# Substitutions in an antibody Fv modelled against pyrophosphorylase

Target, pyrophosphorylase: MMADRVLSTEEAKGAIRDIQRIINGGLTEQLQALDVNGKTLSDPNKWDGPLAHQFRSDTWPQTKAALEKAKTELEELQQQLTKIATNIFTAGGGS

Starting Fv, numbered sequentially along each chain: VH: EVQLVQSGAEVKKPGSSVKVSCKASGYDFEFFYLSWVRQAPGQGLEWMGVIYPLDDKTNYAQKFQGRVTITADESTSTAYMELSSLRSEDTAVYYCARARISSPLVLAYWGQGTLVTVSS VL: NFMLTQPHSVSESPGKTVTISCTRSSGNIEIHLVQWYQQRPGSAPTTVIYENNKRPSGVPDRFSGSIDSSSNSASLTISGLKTEDEADYYCQSSDGDSGIVVFGGGTKLTVL

Folding the sequences together gives this model.
């Protein structure tokens, strides 16, 4: 039985740190800005017509659901990367 | 399990500096933003600044720019806030607070506070 | 820069409902998000609402947050008031692009 390969490079460590910086760097506020603007376009007093109807009845609800799911999955990814980094980069006893 | 334990109360003279520590445990210190907030007696909360220990980038409230220095020591999981040129109006309880995951400006966990008294 | 304005104090009887307002002077409050913190005397603040209307684990569902976009304000609503809810409450918002955090002046809730 062969053991799984364990390899970490400075390039991989840099990528992990960059991903964590992106996830923790205000992504929630950007997603909220998309939500507020989508809500504006869903208001028939501000935008109306056949395309606006399609947007608020179909396009936007689906997009909003996908964005909320992505936010949850990115938070989970950040948690997993934190565990990986602890095991690879800064693994030490006691902290 | 997340804990932020701050250094003890200090009494300082005007014109001097104070350095308050905040030791973190129960999480991976470098991956969460950490803010400092103060509260003068009988007054509200006042944000001073934030550090991201992963890259040591800081941002300070304009009121404190030039007087405050926030640092982090990843090897000891400890953040520091140093305030210079102290005046009597700097008398306050100073808190460190850790951000929520993915939300750098949401203050989820707070230290117990450190009273700094500035008097002659 | 911006300011958050709260009433200085509010009071209400146990079992009733209270609402604490927080108005942002510039920038869209719904985009920049609002947190609410509770602080009992002698204690550090704790989060009761984050990101406009979300409750941290352990916060009772009688605490709720809402946004009124037309007045650029947020509200913390506490229903079924208990004497233990007597505390100072702070709203907080931010500007993610500049990395600036601002607290409201605080509201003292008295439960009579």
């Amino acid at each position: 039985m062969m053991a799984d390969r364990v390899l970490s490079t400075e390039e991989a460590k840099g990528a992990i740190r960059d991903i964590q910086r992106i996830i923790n760097g205000g992504l929630t506020e950007q997603l909220q800005a998309l939500d507020v603007n989508g809500k504006t376009l869903s208001d028939p007093n501000k935008w109306d017509g056949p395309l606006a109807h399609q947007f608020r009845s179909d396009t936007w609800p689906q997009t909003k659901a996908a964005l909320e799911k992505a936010k949850t999955e990115l938070e989970e990814l950040q948690q997993q990367l934190t565990k990986i980094a602890t095991n690879i980069f800064t693994a030490g006893g006691g902290s | 399990e997340v804990q932020l334990v701050q250094s003890g109360a200090e009494v300082k003279k005007p014109g001097s500096s104070v350095k308050v520590s905040c030791k973190a445990s129960g999480y991976d210190f470098e991956f969460f933003y950490l803010s400092w907030v103060r509260q003068a007696p009988g007054q509200g909360l006042e944000w001073m600044g934030v550090i991201y220990p992963l890259d040591d980038k800081t941002n300070y409230a304009q009121k404190f720019q030039g007087r405050v220095t926030i640092t982090a020591d990843e090897s000891t999981s400890t953040a520091y806030m140093e305030l210079s040129s102290l005046r009597s109006e700097d008398t306050a309880v100073y808190y460190c607070a850790r951000a929520r995951i993915s939300s750098p400006l949401v203050l989820a966990y707070w230290g117990q506070g450190t009273l700094v008294t500035v008097s002659s | 820069n911006f300011m958050l304005t709260q009433p200085h104090s509010v009071s209400e009887s146990p079992g009733k409902t209270v609402t604490i307002s927080c108005t942002r002077s510039s920038g869209n409050i719904e985009i920049h998000l609002v947190q609410w913190y509770q602080q009992r005397p002698g204690s550090a603040p704790t989060t009761v609402i984050y990101e406009n209307n979300k409750r941290p684990s352990g916060v009772p569902d009688r605490f709720s947050g809402s946004i009124d976009s037309s007045s650029n304000s947020a509200s913390l609503t506490i229903s079924g008031l208990k004497t233990e809810d007597e505390a100072d409450y702070y709203c907080q918002s931010s500007d993610g692009d500049s990395g600036i955090v601002v607290f409201g002046g605080g509201t003292k809730l008295t439960v009579l």

Every structure and binding outcome described here was predicted by computation, not measured.

## 1. VH position 102 and VL position 96

The first candidate combined S to G at VH position 102 with G to Y at VL position 96. It scored above the start and became the parent sequence, the basis for further substitutions.

The starting Fv could not be placed reliably on the target. Now the backbone of VH G102, in CDR-H3, hydrogen-bonded to target N24 and T28. VL Y96, in CDR-L3, lay against target G25, G26 and E29 and hydrogen-bonded to the G25 backbone. Glycine may have allowed a close approach while tyrosine covered exposed backbone, but their contributions were not separated.

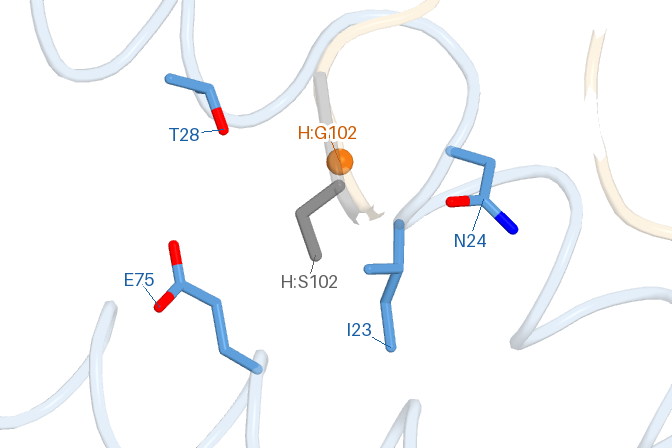
S to G at VH position 102, with the old residue in gray, the new in orange and target I23, N24, T28 and E75 in blue. In every panel, a dashed line is a polar contact in that particular model; the text follows the consensus of the predictions, so the two can differ.

## 2. VH position 101

Predicted affinity fell with I to Q at VH position 101. The isoleucine, in CDR-H3, had rested against target Q78 and Q79, whereas the candidate had no dependable binding mode. A nonpolar side chain may better suit the methylene groups of those glutamines.

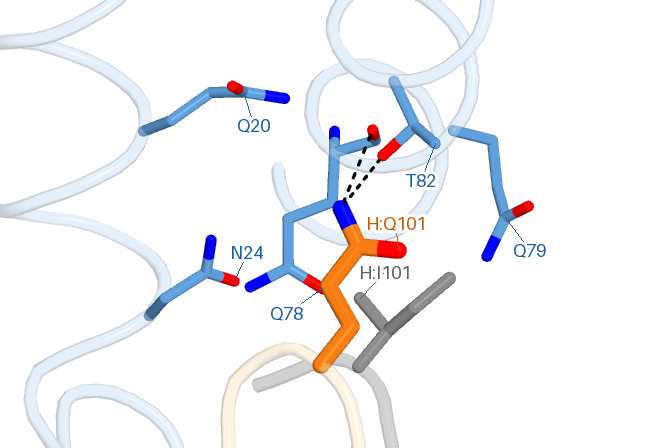
I to Q at VH position 101, near target Q78, Q79 and T82.

## 3. VH position 32 and VL position 31

F to T at VH position 32, together with I to V at VL position 31, scored below the parent sequence. VH F32 in CDR-H1 had only grazed target Q78 and T82, while VL I31 in CDR-L1 had met the nonpolar target residues A33 and V36. Both substitutions removed hydrophobic surface, and either could have accounted for the candidate's uncertain placement.

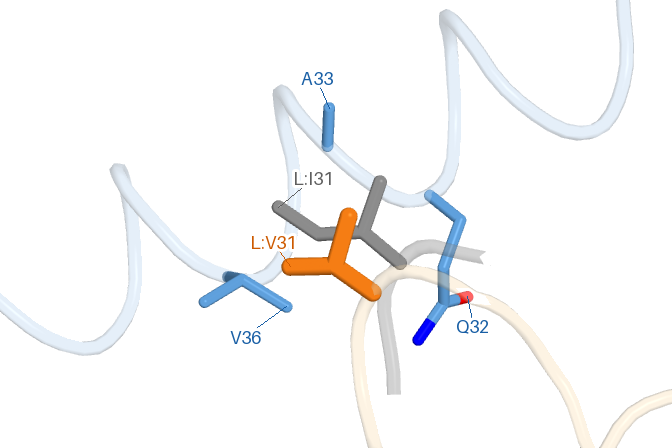
I to V at VL position 31, beside target Q32, A33 and V36.

## 4. VH positions 101 and 103

Pairing I to L at VH position 101 with S to R at VH position 103 was predicted to be severely damaging. The isoleucine had contacted target Q78 and Q79, and the serine had hydrogen-bonded to target T28. No reliable complex emerged, perhaps because CDR-H3 could not accommodate the altered branching, the long arginine, or both.

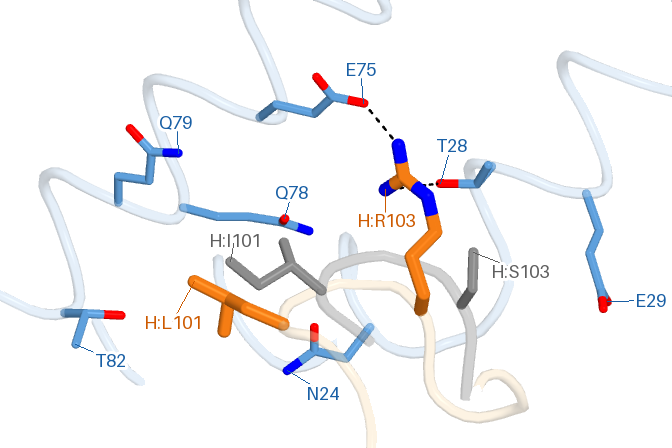
I to L at VH position 101 and S to R at VH position 103, with target T28, E29, Q78 and Q79.

## 5. VH position 28

With D to V at VH position 28, predicted affinity rose sharply, and this candidate became the parent sequence. The aspartate, in CDR-H1, had only brushed target T82, A85, T86 and F89, whereas valine settled against T82. An uncharged side chain probably suited this largely nonpolar helix face, since a carboxylate is costly to bury.

Nearby, VH F31 exchanged contact with target R17 for I16, VH F32 reached target N24, and VH Y33 reached target G25. VH S103 lost its hydrogen bond to target T28.

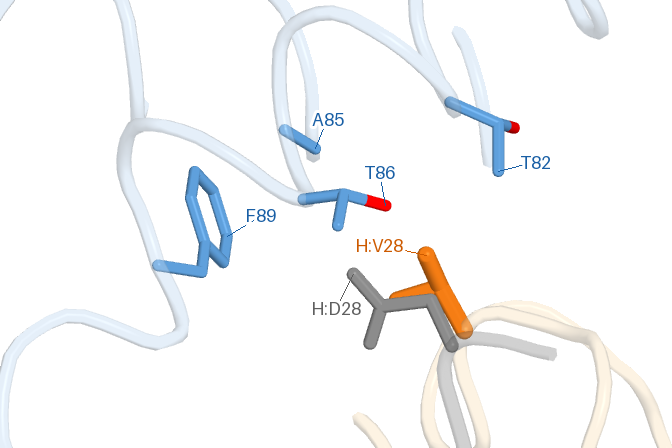
D to V at VH position 28, facing target T82, A85, T86 and F89.

## 6. VH positions 31 and 104

A candidate carrying F to L at VH position 31 and P to R at VH position 104 scored far below the parent sequence. The phenylalanine had spanned target I16, Q20, A85 and F89. Leucine kept only Q20 and a backbone hydrogen bond to target N24.

In CDR-H3, the proline's contact with target G25 gave way to hydrogen bonds from the VH R104 and L105 backbones to target E29, and VH I101 lost target E75. The lost packing may have outweighed the new bonds.

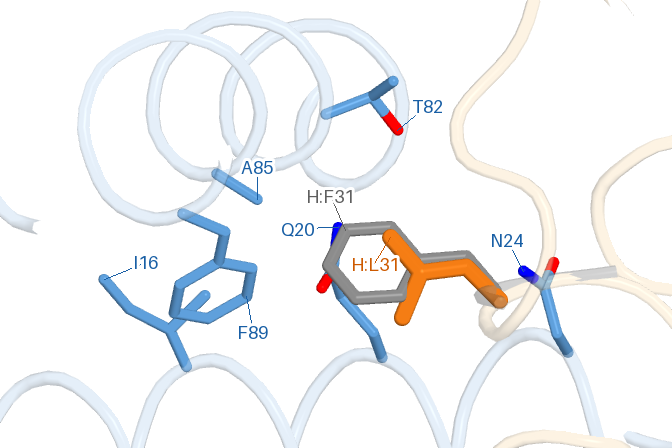
F to L at VH position 31, among target I16, Q20, A85 and F89.

## 7. VH position 101

I to N at VH position 101 lowered predicted affinity steeply. Isoleucine had covered target E75, Q78 and Q79, but asparagine reached only Q78. VH F32, Y33 and D55 also lost packing, although VH S103 gained a hydrogen bond to target T28 and VL Y96 met target Q30. Like glutamine, this polar amide seemed a poor replacement for a branched hydrocarbon.

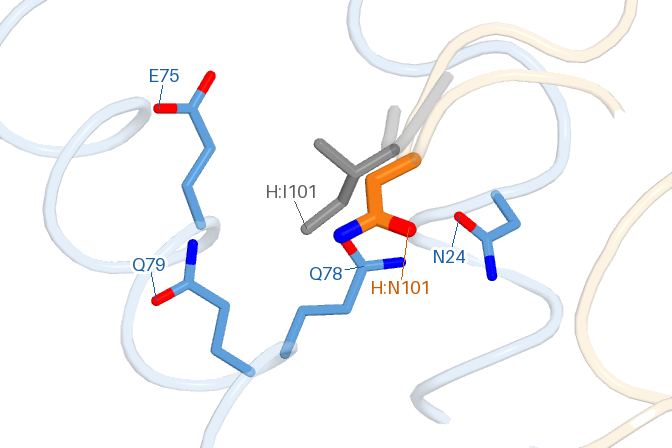
I to N at VH position 101, alongside target E75, Q78 and Q79.

## 8. VH positions 30 and 33

E to R at VH position 30 and Y to N at VH position 33 were jointly predicted to be highly damaging. The glutamate had scarcely met target F89, and arginine brought a positive charge close to target R17. The tyrosine had covered target N24 and G25, whereas asparagine made no lasting contact. VH I101 also lost target E75, and VH S103 lost a hydrogen bond to target E29. Repulsion and the missing ring were both plausible causes.

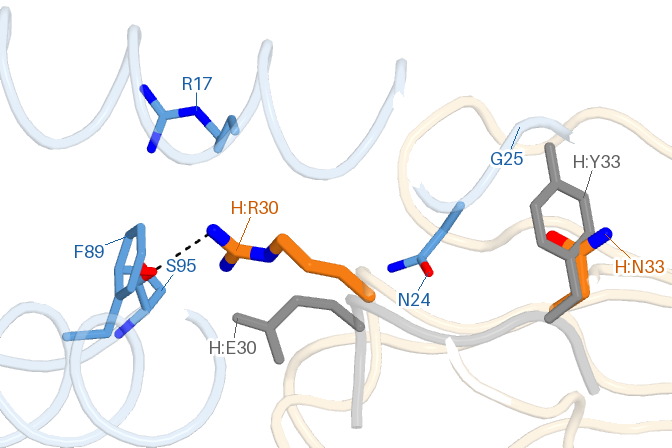
E to R at VH position 30 and Y to N at VH position 33, with target R17, N24, G25 and F89.

## 9. VH position 31

F to A at VH position 31 scored below the parent sequence. Alanine retained target Q20 and the backbone hydrogen bond to target N24, but no longer reached I16, A85 or F89. VH D55 also lost its packing against target R21. Made alone, this substitution suggested that the ring mattered as a bridge between target helices.

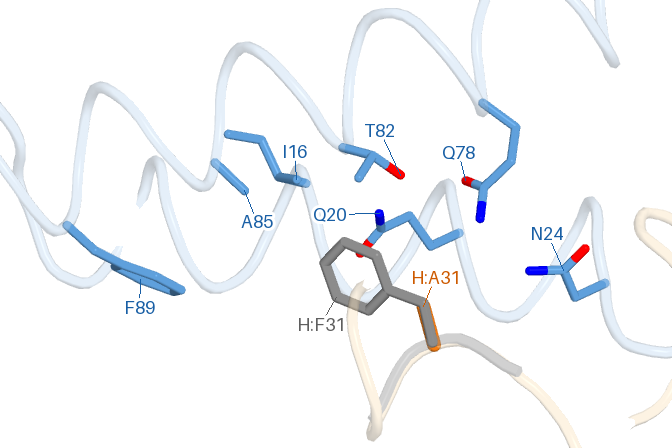
F to A at VH position 31, near target I16, Q20, N24, A85 and F89.

## 10. VH position 102

Introducing G to L at VH position 102 made predicted affinity fall. Leucine preserved the backbone hydrogen bonds to target N24, L27 and T28 and added side-chain contacts with I23, L27, K71 and E75. VH Y52 gained a bond to the target Q20 backbone, but VH F32, Y33 and D55 lost packing against target N24, G25 and R21, respectively. Filling space locally may have unsettled the neighbouring loops.

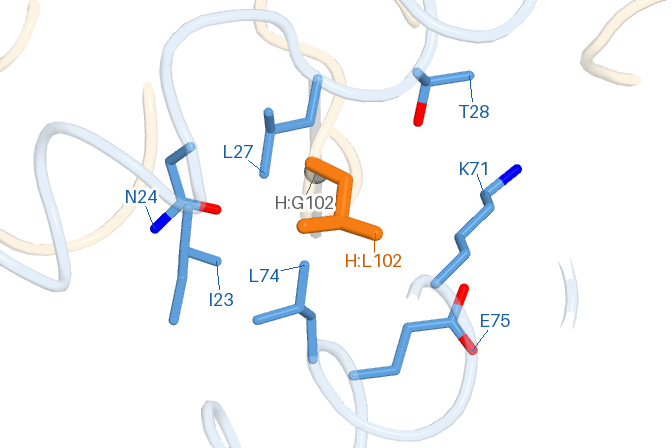
G to L at VH position 102, amid target I23, L27, K71 and E75.

## 11. VH position 102 and VL position 96

The combination of G to F at VH position 102 and Y to H at VL position 96 scored far below the parent sequence. The glycine and tyrosine had both engaged the target segment from N24 to E29, and without them the Fv's position was uncertain. Crowding by phenylalanine was plausible, though histidine's smaller ring could also have contributed.

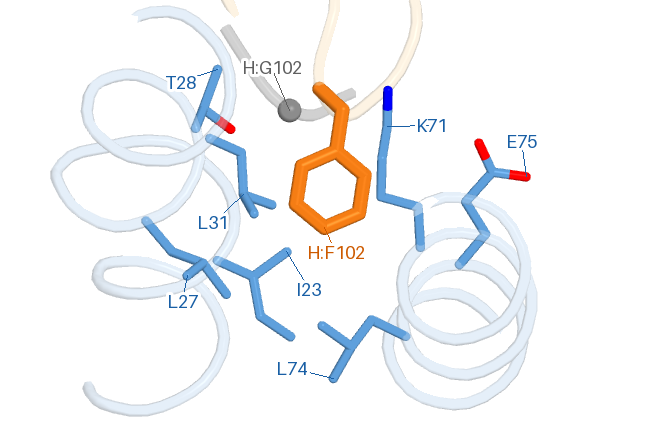
G to F at VH position 102, with target I23, L27, T28, K71 and E75.

## 12. VH position 102

G to K at VH position 102 was predicted to be strongly damaging. Glycine had held its backbone against target N24, L27 and T28, while lysine yielded no trustworthy arrangement. Its bulk, and possibly its charge near target K71, may have obstructed that approach.

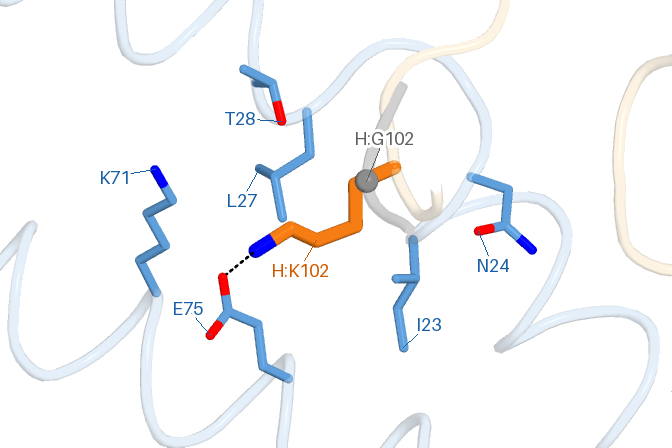
G to K at VH position 102, near target N24, L27, T28 and K71.

## 13. VH positions 33 and 104

When Y to Q at VH position 33 accompanied P to Y at VH position 104, predicted affinity fell. Glutamine replaced ring contacts at target N24 and G25 with a hydrogen bond to the N24 backbone. The new tyrosine reached target G26 as well as G25, which proline had touched. VH E30 gained a salt bridge to target R17, while VH D55 lost packing against target R21. The gains apparently did not repay the losses.

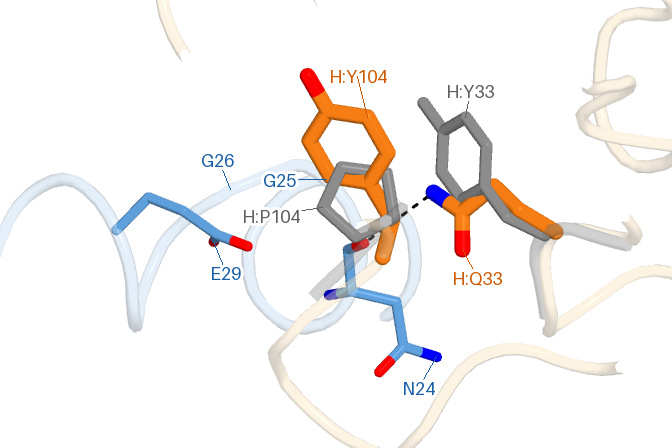
Y to Q at VH position 33 and P to Y at VH position 104, beside target N24, G25, G26 and E29.

## 14. VH positions 102 and 104

G to N at VH position 102 plus P to I at VH position 104 scored far below the parent sequence. Asparagine touched target I23 but lacked glycine's backbone bond to target L27. Isoleucine kept target G25, added G26 and, like VH L105, bonded through its backbone to target E29. VH E30 paired with target R17, but VH F32 and D55 lost packing. The same losses had accompanied leucine at VH position 102, hinting at a shared cause.

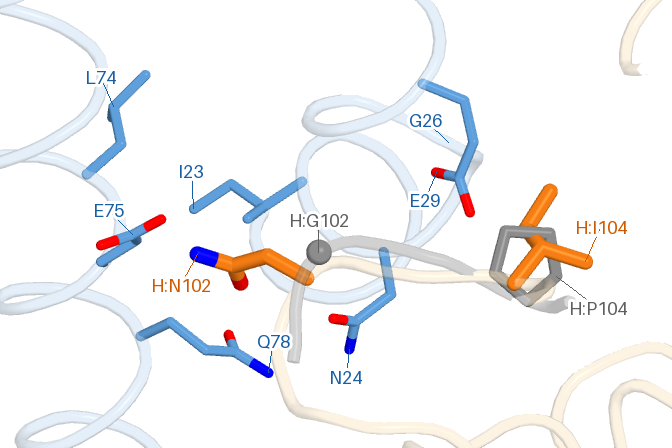
G to N at VH position 102 and P to I at VH position 104, with target I23, N24, G26 and E29.

## 15. VH positions 31 and 101

After F to S at VH position 31 and I to R at VH position 101, predicted affinity fell substantially. Serine hydrogen-bonded to target Q20 in place of the ring's broad contacts. Arginine kept target Q78 and Q79, lost E75 and bonded to T82. VH Y52 gained a bond to target N24, but VH F32, VH S103 and VL E51 lost interactions with target N24, E29 and T28, respectively. New hydrogen bonds seemed insufficient to replace hydrophobic contact.

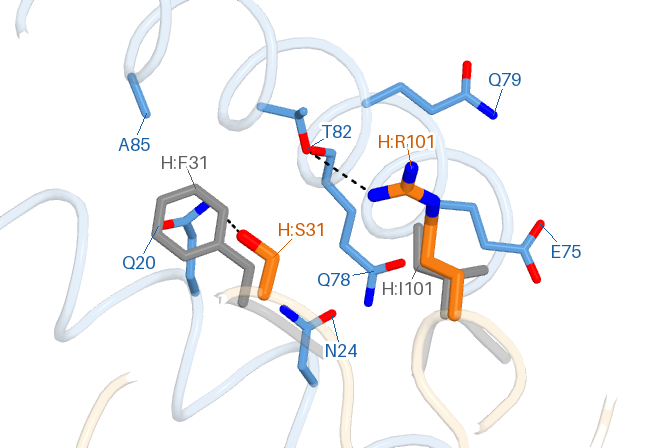
F to S at VH position 31 and I to R at VH position 101, facing target Q20, Q78, Q79 and T82.

## 16. VH positions 32 and 55

F to R at VH position 32, coupled with D to S at VH position 55, was predicted to be very damaging. The phenylalanine had leaned on target N24, and the CDR-H2 aspartate had formed a salt bridge with target R21. The candidate could not be positioned with confidence, possibly because serine removed that charge pair or because arginine fitted poorly.

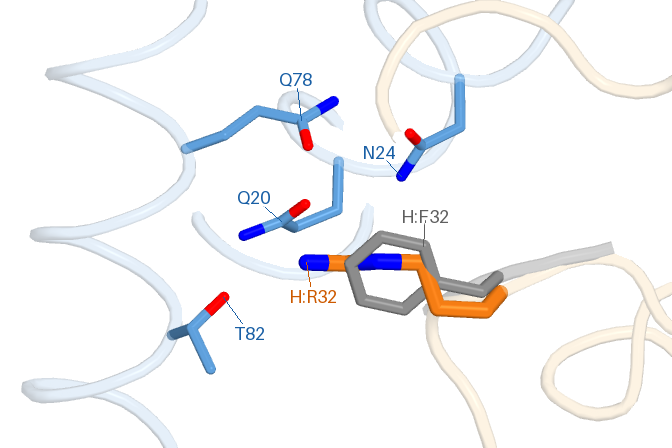
F to R at VH position 32, near target Q20, N24, Q78 and T82.

## 17. VH positions 28 and 31

The candidate with V to I at VH position 28 and F to Y at VH position 31 scored far below the parent sequence. Valine had contacted target T82, and phenylalanine target I16, Q20, A85 and F89. An extra carbon or hydroxyl may have disturbed a close fit, but no reliable contacts were available to explain so large an effect.

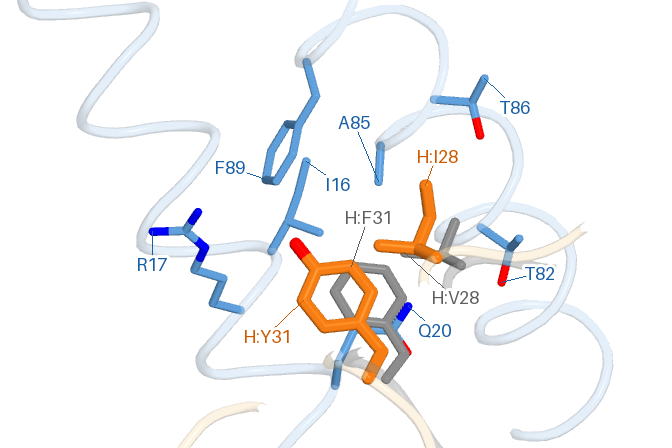
V to I at VH position 28 and F to Y at VH position 31, with target I16, Q20, T82, A85 and F89.

## 18. VH positions 32 and 103

F to L at VH position 32 and S to T at VH position 103 were together predicted to be advantageous, and both were retained. Leucine rested against target N24 as phenylalanine had, and threonine preserved serine's hydrogen bond to target E29. These unchanged contacts did not explain the gain, and neither substitution was tested alone.

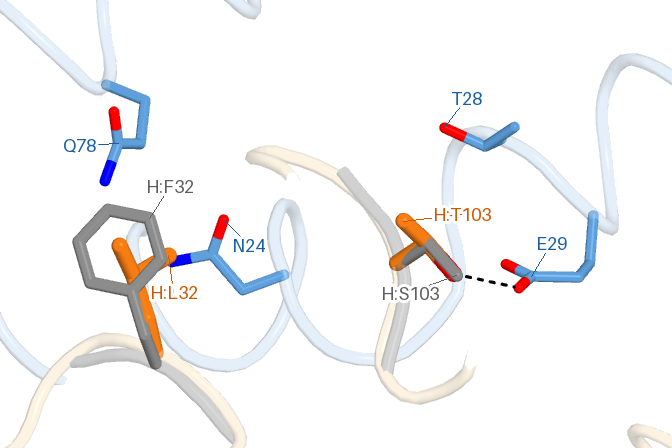
F to L at VH position 32 and S to T at VH position 103, beside target N24, T28, E29 and Q78.

## What the predictions favored

Candidate 18 was the best overall and scored far above the start. It carried VH V28, L32, G102 and T103, together with VL Y96, and its interface was modelled with confidence.

Final sequence: VH: EVQLVQSGAEVKKPGSSVKVSCKASGYVFEFLYLSWVRQAPGQGLEWMGVIYPLDDKTNYAQKFQGRVTITADESTSTAYMELSSLRSEDTAVYYCARARIGTPLVLAYWGQGTLVTVSS VL: NFMLTQPHSVSESPGKTVTISCTRSSGNIEIHLVQWYQQRPGSAPTTVIYENNKRPSGVPDRFSGSIDSSSNSASLTISGLKTEDEADYYCQSSDYDSGIVVFGGGTKLTVL

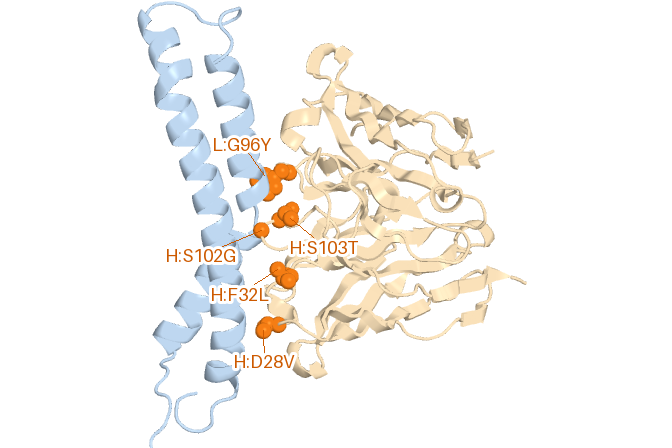
The final complex, with the target in pale blue, the Fv in pale orange and side chains differing from the start as orange spheres.

The modelled interface centred on target N24 to E29. Here the predictions favored glycine at VH position 102, bonding through its backbone. Around it sat a small hydroxyl residue at VH 103, proline at VH 104, leucine at VH 32 and tyrosines at VH 33 and VL 96, although these were varied only in pairs.

Along the target helices, the predictions favored nonpolar side chains of particular shapes: VH V28 against target T82, VH F31 between target I16 and F89, and VH I101 against target Q78 and Q79. VL I31 covered target A33 and V36. Acidic VH D55, VL E30 and VL E51 paired with target R21, K39 and K71, respectively, though none was tested in isolation.

The predictions argued against bulk at VH 102, polar residues at VH 101, aspartate at VH 28 and removal of the ring at VH 31. Extra hydrogen bonds or salt bridges were not favored when they came at the expense of existing packing.